Minibinder design against a PAS domain-containing protein

The target is a PAS domain-containing protein from Rhodothalassium salexigens, possibly a single domain of it.

Target sequence: MRTDFSLDDIAWPGGRIVFQWWCEARRGTSLPTRADFSPTILGRYLSGICLVTVPEAGGALRFRLAGTGIARALGWDPTGHALVDLPAAKPLVDRCCWAVEHRSPYLCCDQPLSVLGKGYLTHSSVVVPLADESGRVAILIGHVHFASSFSR

Starting binder: MKSEEEIEEKKERLEKKAKKIINSSPLSKEQKDQLIDFMNILIDDFPENFDEEEVEKLANQVIKASEQ

Every structure and binding outcome here is a computational prediction, not a measurement.

The first step swaps Q to N at position 61 and S to P at position 66, both in the binder's third helix. Q61 rests on target G43, and S66 grazes target T68. The binder with these swaps is predicted to match the starting design, which remains the baseline. The shorter N61 only brushes G43 and P66 skims target R72, so little seems to depend on the original contacts.

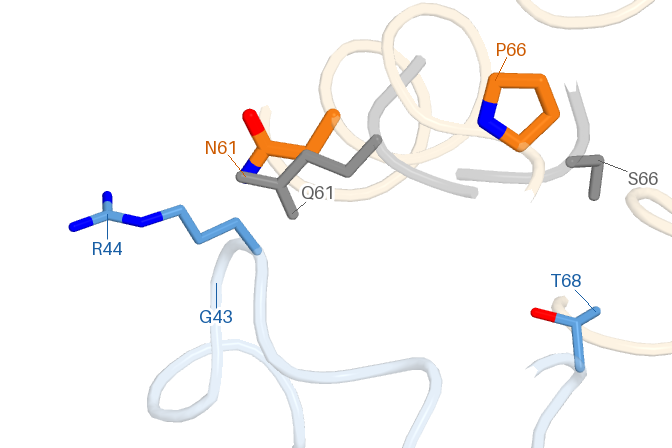
Swaps at binder positions 61 and 66 near target G43, R44 and T68, with old side chains gray, new ones orange and target residues blue. Each close-up shows one of several predicted models, with close polar atoms joined by dashes; a bond that most other predictions lack is treated as absent in the text.

Next is K to Y at position 57, where the third-helix lysine has no lasting target contact. The prediction is an improvement, and Y57 enters the baseline. Its ring lies against target G43, probably because glycine leaves backbone exposed for a flat side chain to cover. Binder Q34 and Q61 gain contacts with target T68 and R44, while binder N49 and F50 lose some of theirs.

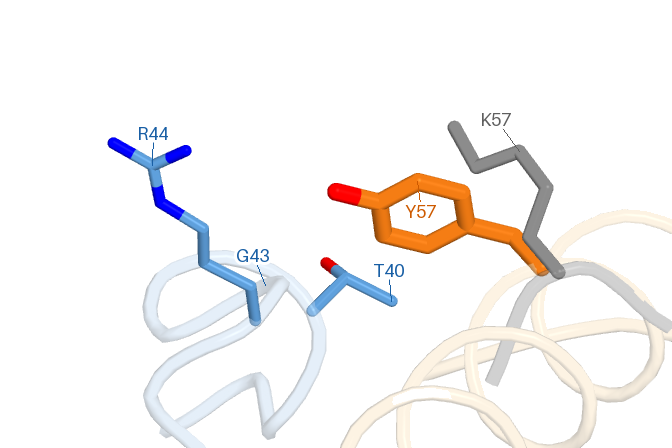
K to Y at binder position 57, with target T40, G43 and R44.

The following step pairs F to I at position 46 with Y to F at position 57. F46, in a binder loop, nestles among target R34, F37, P39 and L51, while Y57 covers G43. Predicted binding goes down, and the baseline stands. The complex cannot be modelled reliably, so neither swap can be singled out.

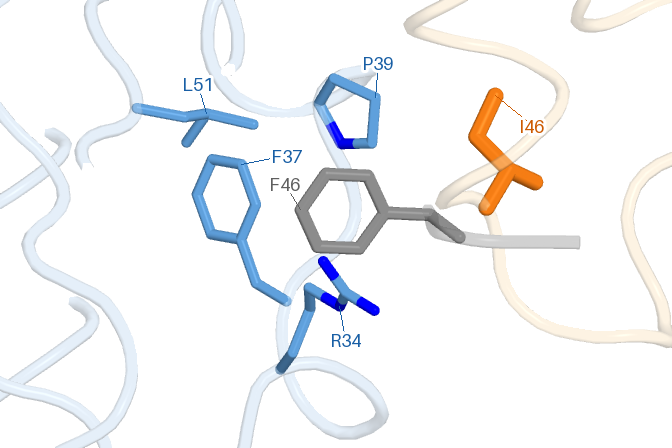
F to I at binder position 46, with target R34, F37, P39 and L51.

A to N at position 65 changes a third-helix residue that only skims target S47 and R72. For this binder, the swap is predicted to help, and it is kept. N65 hydrogen-bonds to the backbone of target R44, which the alanine side chain cannot do, and this may secure the helix end. Binder N49 and E54 also gain hydrogen bonds, to target F37 and T40.

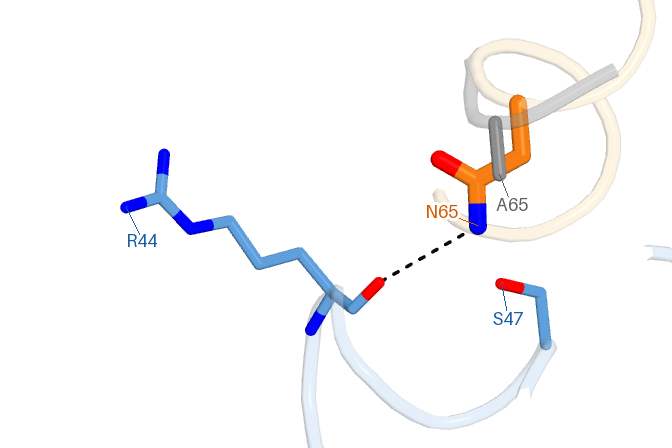
A to N at binder position 65, with target R44 and S47.

I to V at position 41 then comes with F to I at position 46. I41, in the binder's second helix, leans on target R64 and L65, and F46 occupies its site beside target F37 and L51. The binder with both is predicted to underperform the baseline by a wide margin and is dropped. No dependable binding arrangement emerges. Both variants with I46 fare poorly, which casts suspicion on losing the ring, though neither isolates it.

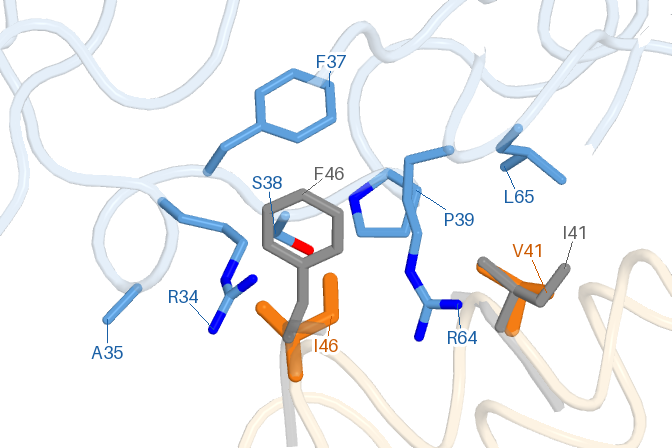
Swaps at binder positions 41 and 46, with target R34, F37, P39, R64 and L65.

The next swaps are D to K at position 37 and E to H at position 54. D37, in the second helix, has no regular partner, and E54, in the third, touches and hydrogen-bonds to target T40. The modelled result improves on the baseline, and both carry forward. K37 grazes target T79, H54 stays against T40 without the hydrogen bond, and binder F46 reaches target I141. Removing acidic side chains near target D77 might help, but the contacts offer no clear explanation.

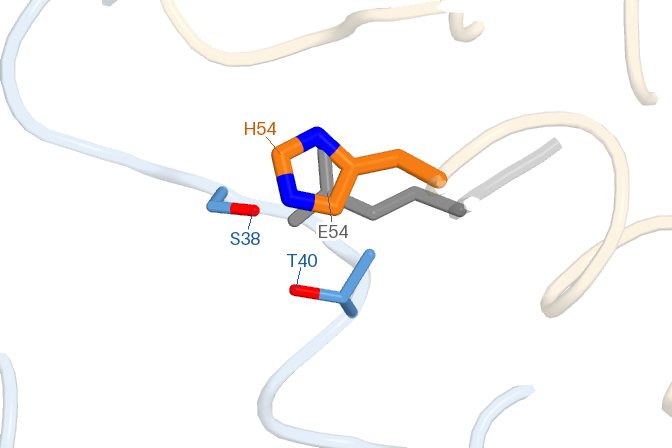
E to H at binder position 54, with target S38 and T40.

D to Q at position 45 is tried with N to E at position 65. Second-helix D45 forms salt bridges with target R34 and R64, while N65 here lightly touches target R44, S47 and R72. Predicted binding stays put, as does the baseline. Q45 hydrogen-bonds to R34 and meets target L51 and R64, E65 hydrogen-bonds to S47, and binder K37 pairs with target D77. These contacts may offset the lost salt bridges.

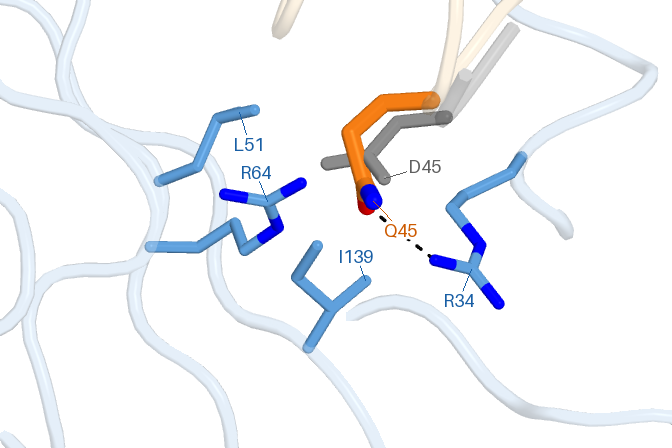
D to Q at binder position 45, with target R34, L51, R64 and I139.

Another step makes F to I at position 38 and Q to I at position 61. Second-helix F38 spreads across target L46, I49, L65 and G67, and Q61 lies against target R44. The pair is predicted to help binding and joins the baseline. I38 keeps only L65, I61 sits on target G43, and binder K37 gains a salt bridge to target D77 and firmer contact with T79. Smaller or more hydrophobic side chains may let the helices settle better, but the credit cannot be divided.

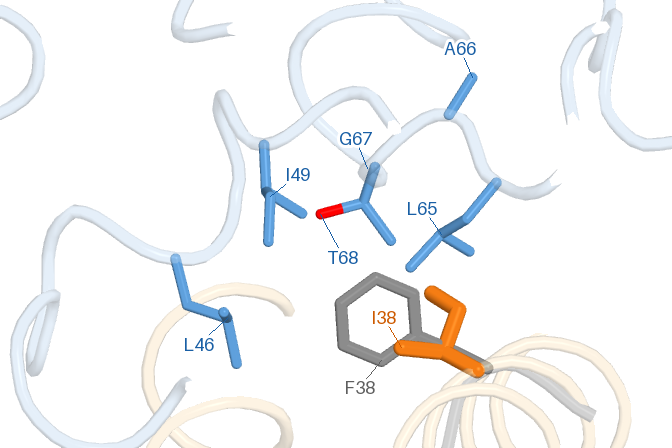
F to I at binder position 38, with target L46, I49, L65 and G67.

F to M at position 46 is made alone, replacing the ring that sits among target R34, F37, P39 and L51. The binder with M46 is predicted to fall far below the baseline, and F46 stays. Methionine retains only P39, and binder L42, D45 and N49 each lose a contact. Hydrophobicity alone appears insufficient: the site probably needs the breadth and rigidity of a ring.

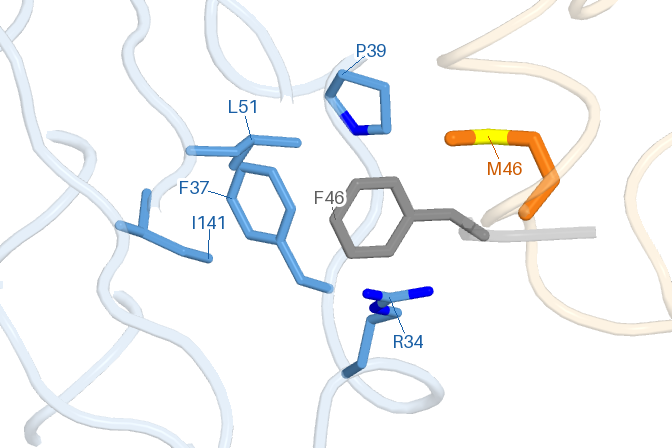
F to M at binder position 46, with target R34, F37, P39, L51 and I141.

I to E at position 61 puts a charge where isoleucine covers target G43. The prediction shows no real change, so I61 remains. E61 also covers G43, and binder V62 gains target L46 while binder N65 loses its hydrogen bond. The position seems exposed enough to accept a polar side chain.

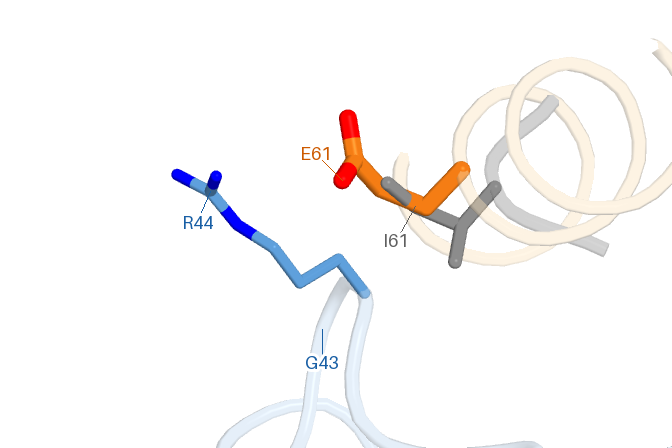
I to E at binder position 61, with target G43 and R44.

S to T at position 3 accompanies N to T at position 49. First-helix S3 is off the interface, while loop residue N49 touches target F37 and S38 and hydrogen-bonds to the backbone of A35 and F37. Computed binding holds level, and neither swap is kept. T3 finds no partner, and T49 preserves everything but the A35 bond, which therefore looks dispensable.

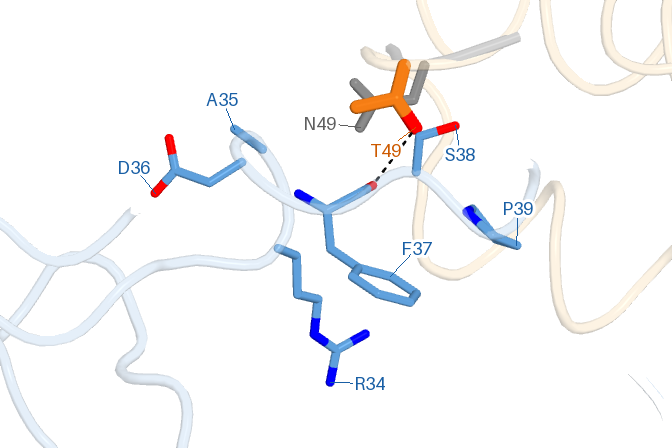
N to T at binder position 49, with target residues R34 through P39.

S to A at position 66 alters a residue near the binder's end with no persistent target contact. The swap is predicted to be binding-neutral and is not retained. A66 also stays clear of the target, which likely explains the indifference.

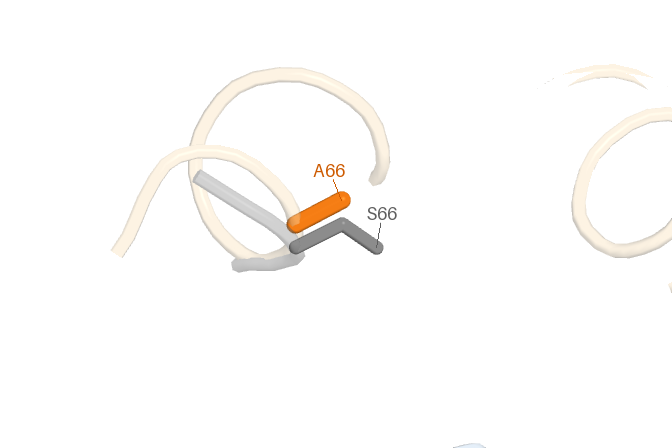
S to A at binder position 66, with no target residue close enough to draw.

L to F at position 42 comes with I to M at position 61. Second-helix L42 fits against target P39, L46 and L65, and I61 against G43. This binder is predicted to underperform the baseline and is set aside. F42 adds target I49 and M61 adds R44, but binder N49 loses its hold on target F37. The extra bulk may displace the binder's loop, though either swap could be responsible.

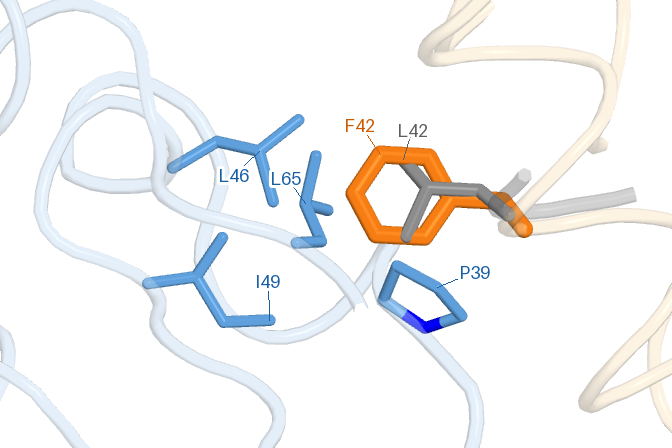
L to F at binder position 42, with target P39, L46, I49 and L65.

The next pair is L to P at position 42 and D to Y at position 44. L42 occupies the hydrophobic patch around target P39 and L65, and D44 forms a salt bridge with target R64. The prediction is a large regression, leaving the baseline unchanged. No trustworthy complex is obtained. Proline could disrupt the second helix and tyrosine gives up the charge pairing, so both are plausible causes.

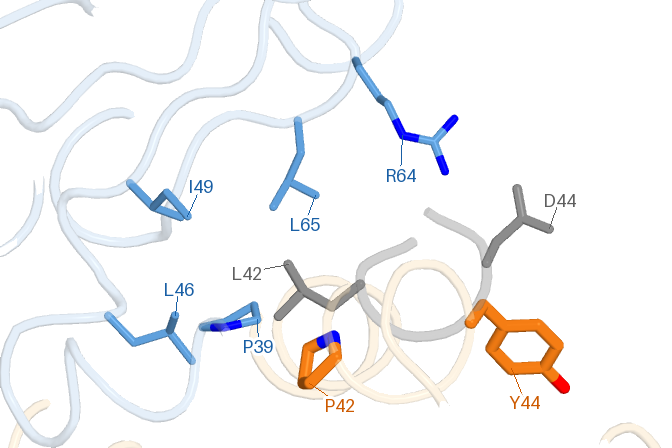
Swaps at binder positions 42 and 44, with target P39, L46, I49, R64 and L65.

N to T at position 49 returns, now with F to L at position 50. In this binder loop, N49 bonds to the backbone of target A35 and F37, and F50 rests on target P39. Predicted binding goes up, and both swaps are adopted. T49 keeps the F37 bond and L50 keeps P39. Binder E48 and I61 gain target A35 and L46, while binder L42 loses L46. Since T49 made no difference alongside T3, the smaller L50 may be easing the fit, although it is never tested alone.

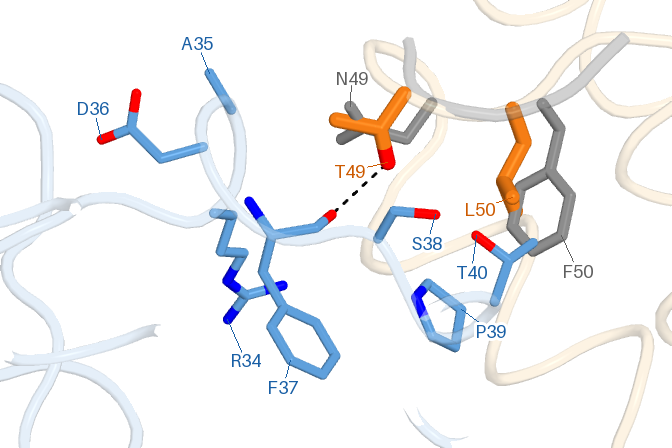
Swaps at binder positions 49 and 50, with target residues R34 through T40.

Q to H at position 34 is combined with H to N at position 54. Second-helix Q34 brushes target T68, A71 and D77, and H54 lies on target T40. The pair is predicted to be neutral, and the baseline holds. H34 hydrogen-bonds to D77, and N54 maintains the T40 contact. A new bond at this edge may be worth little more than the water it displaces.

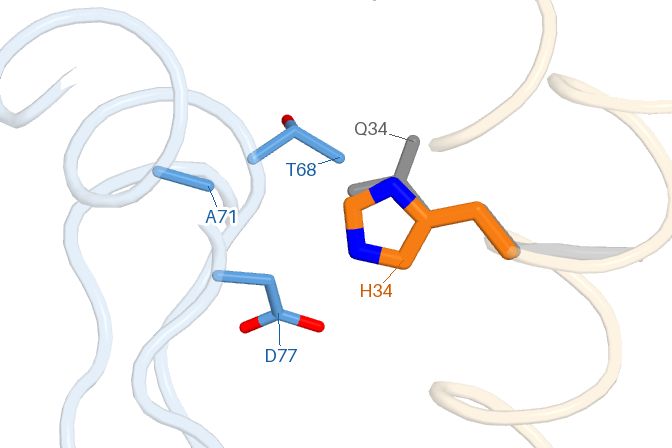
Q to H at binder position 34, with target T68, A71 and D77.

L to K at position 42 goes with I to V at position 61. L42 contacts target P39 and L65, and I61 spans target G43, R44 and L46. The binder with these swaps is predicted to do far worse than the baseline and is discarded. It docks differently, with K42 just reaching target F37 and V61 moving to T40. A charge in the hydrophobic patch is the likelier cause, though the shorter valine may contribute.

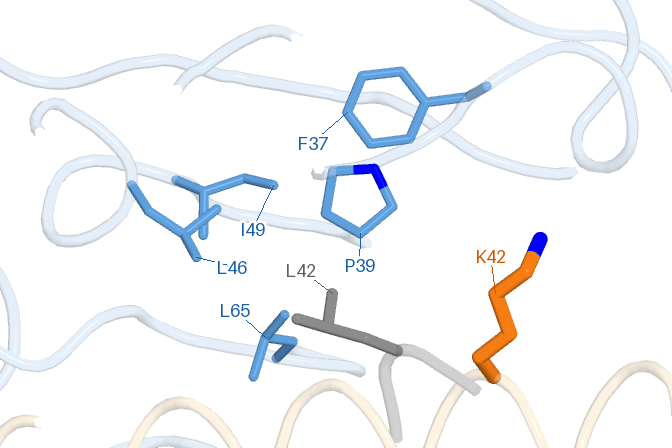
L to K at binder position 42, with target F37, P39, L46, I49 and L65.

M to H at position 1 is paired with H to D at position 54. M1 has no stable target contact, and H54 touches target T40. The computed outcome is essentially no change, so neither is kept. H1 remains uninvolved and D54 still meets T40, suggesting that this contact accepts various polar side chains.

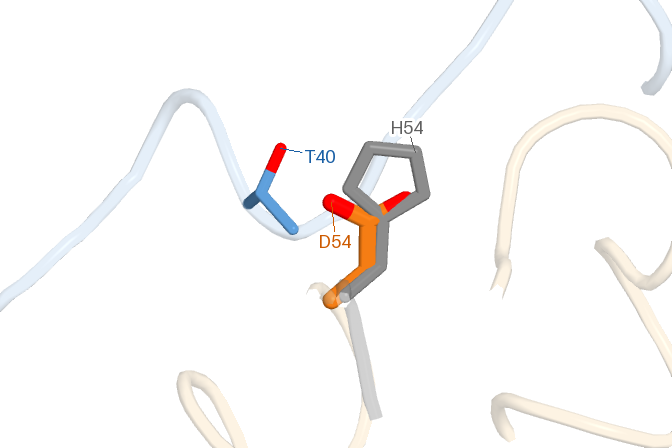
H to D at binder position 54, with target T40.

The best design overall is the baseline set by the swaps at positions 49 and 50. It carries K37, I38, T49, L50, H54, Y57, I61 and N65, has a confidently modelled interface, and is predicted to bind far better than the start.

Final binder: MKSEEEIEEKKERLEKKAKKIINSSPLSKEQKDQLIKIMNILIDDFPETLDEEHVEYLANIVIKNSEQ

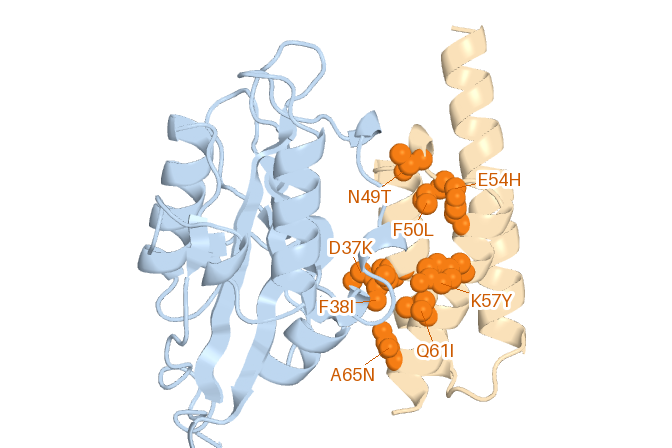
The final complex, with the target pale blue, the binder pale orange and side chains that differ from the start as orange spheres.

The predictions favor a hydrophobic center: binder F46 against target R34, F37, P39, L51 and I141, with aliphatic I38, I41 and L42 around target L65 and L50 on P39. At the rim, binder D44 and D45 pair with target R64, D45 also with R34, and K37 with D77, although a variant with Q45 holds level. Small polar side chains at binder positions 49 and 65 bond to the backbone of target F37 and R44. Tyrosine at binder position 57 and isoleucine at 61 cover the stretch around target G43, while positions 54 and 61 tolerate some variety.

The clearest thing the predictions advise against is losing the ring at binder position 46. Proline, lysine and phenylalanine at position 42 also look unfavorable, though each is tried only alongside another swap. The changes tried at binder positions 1, 3 and 66 bring no predicted benefit.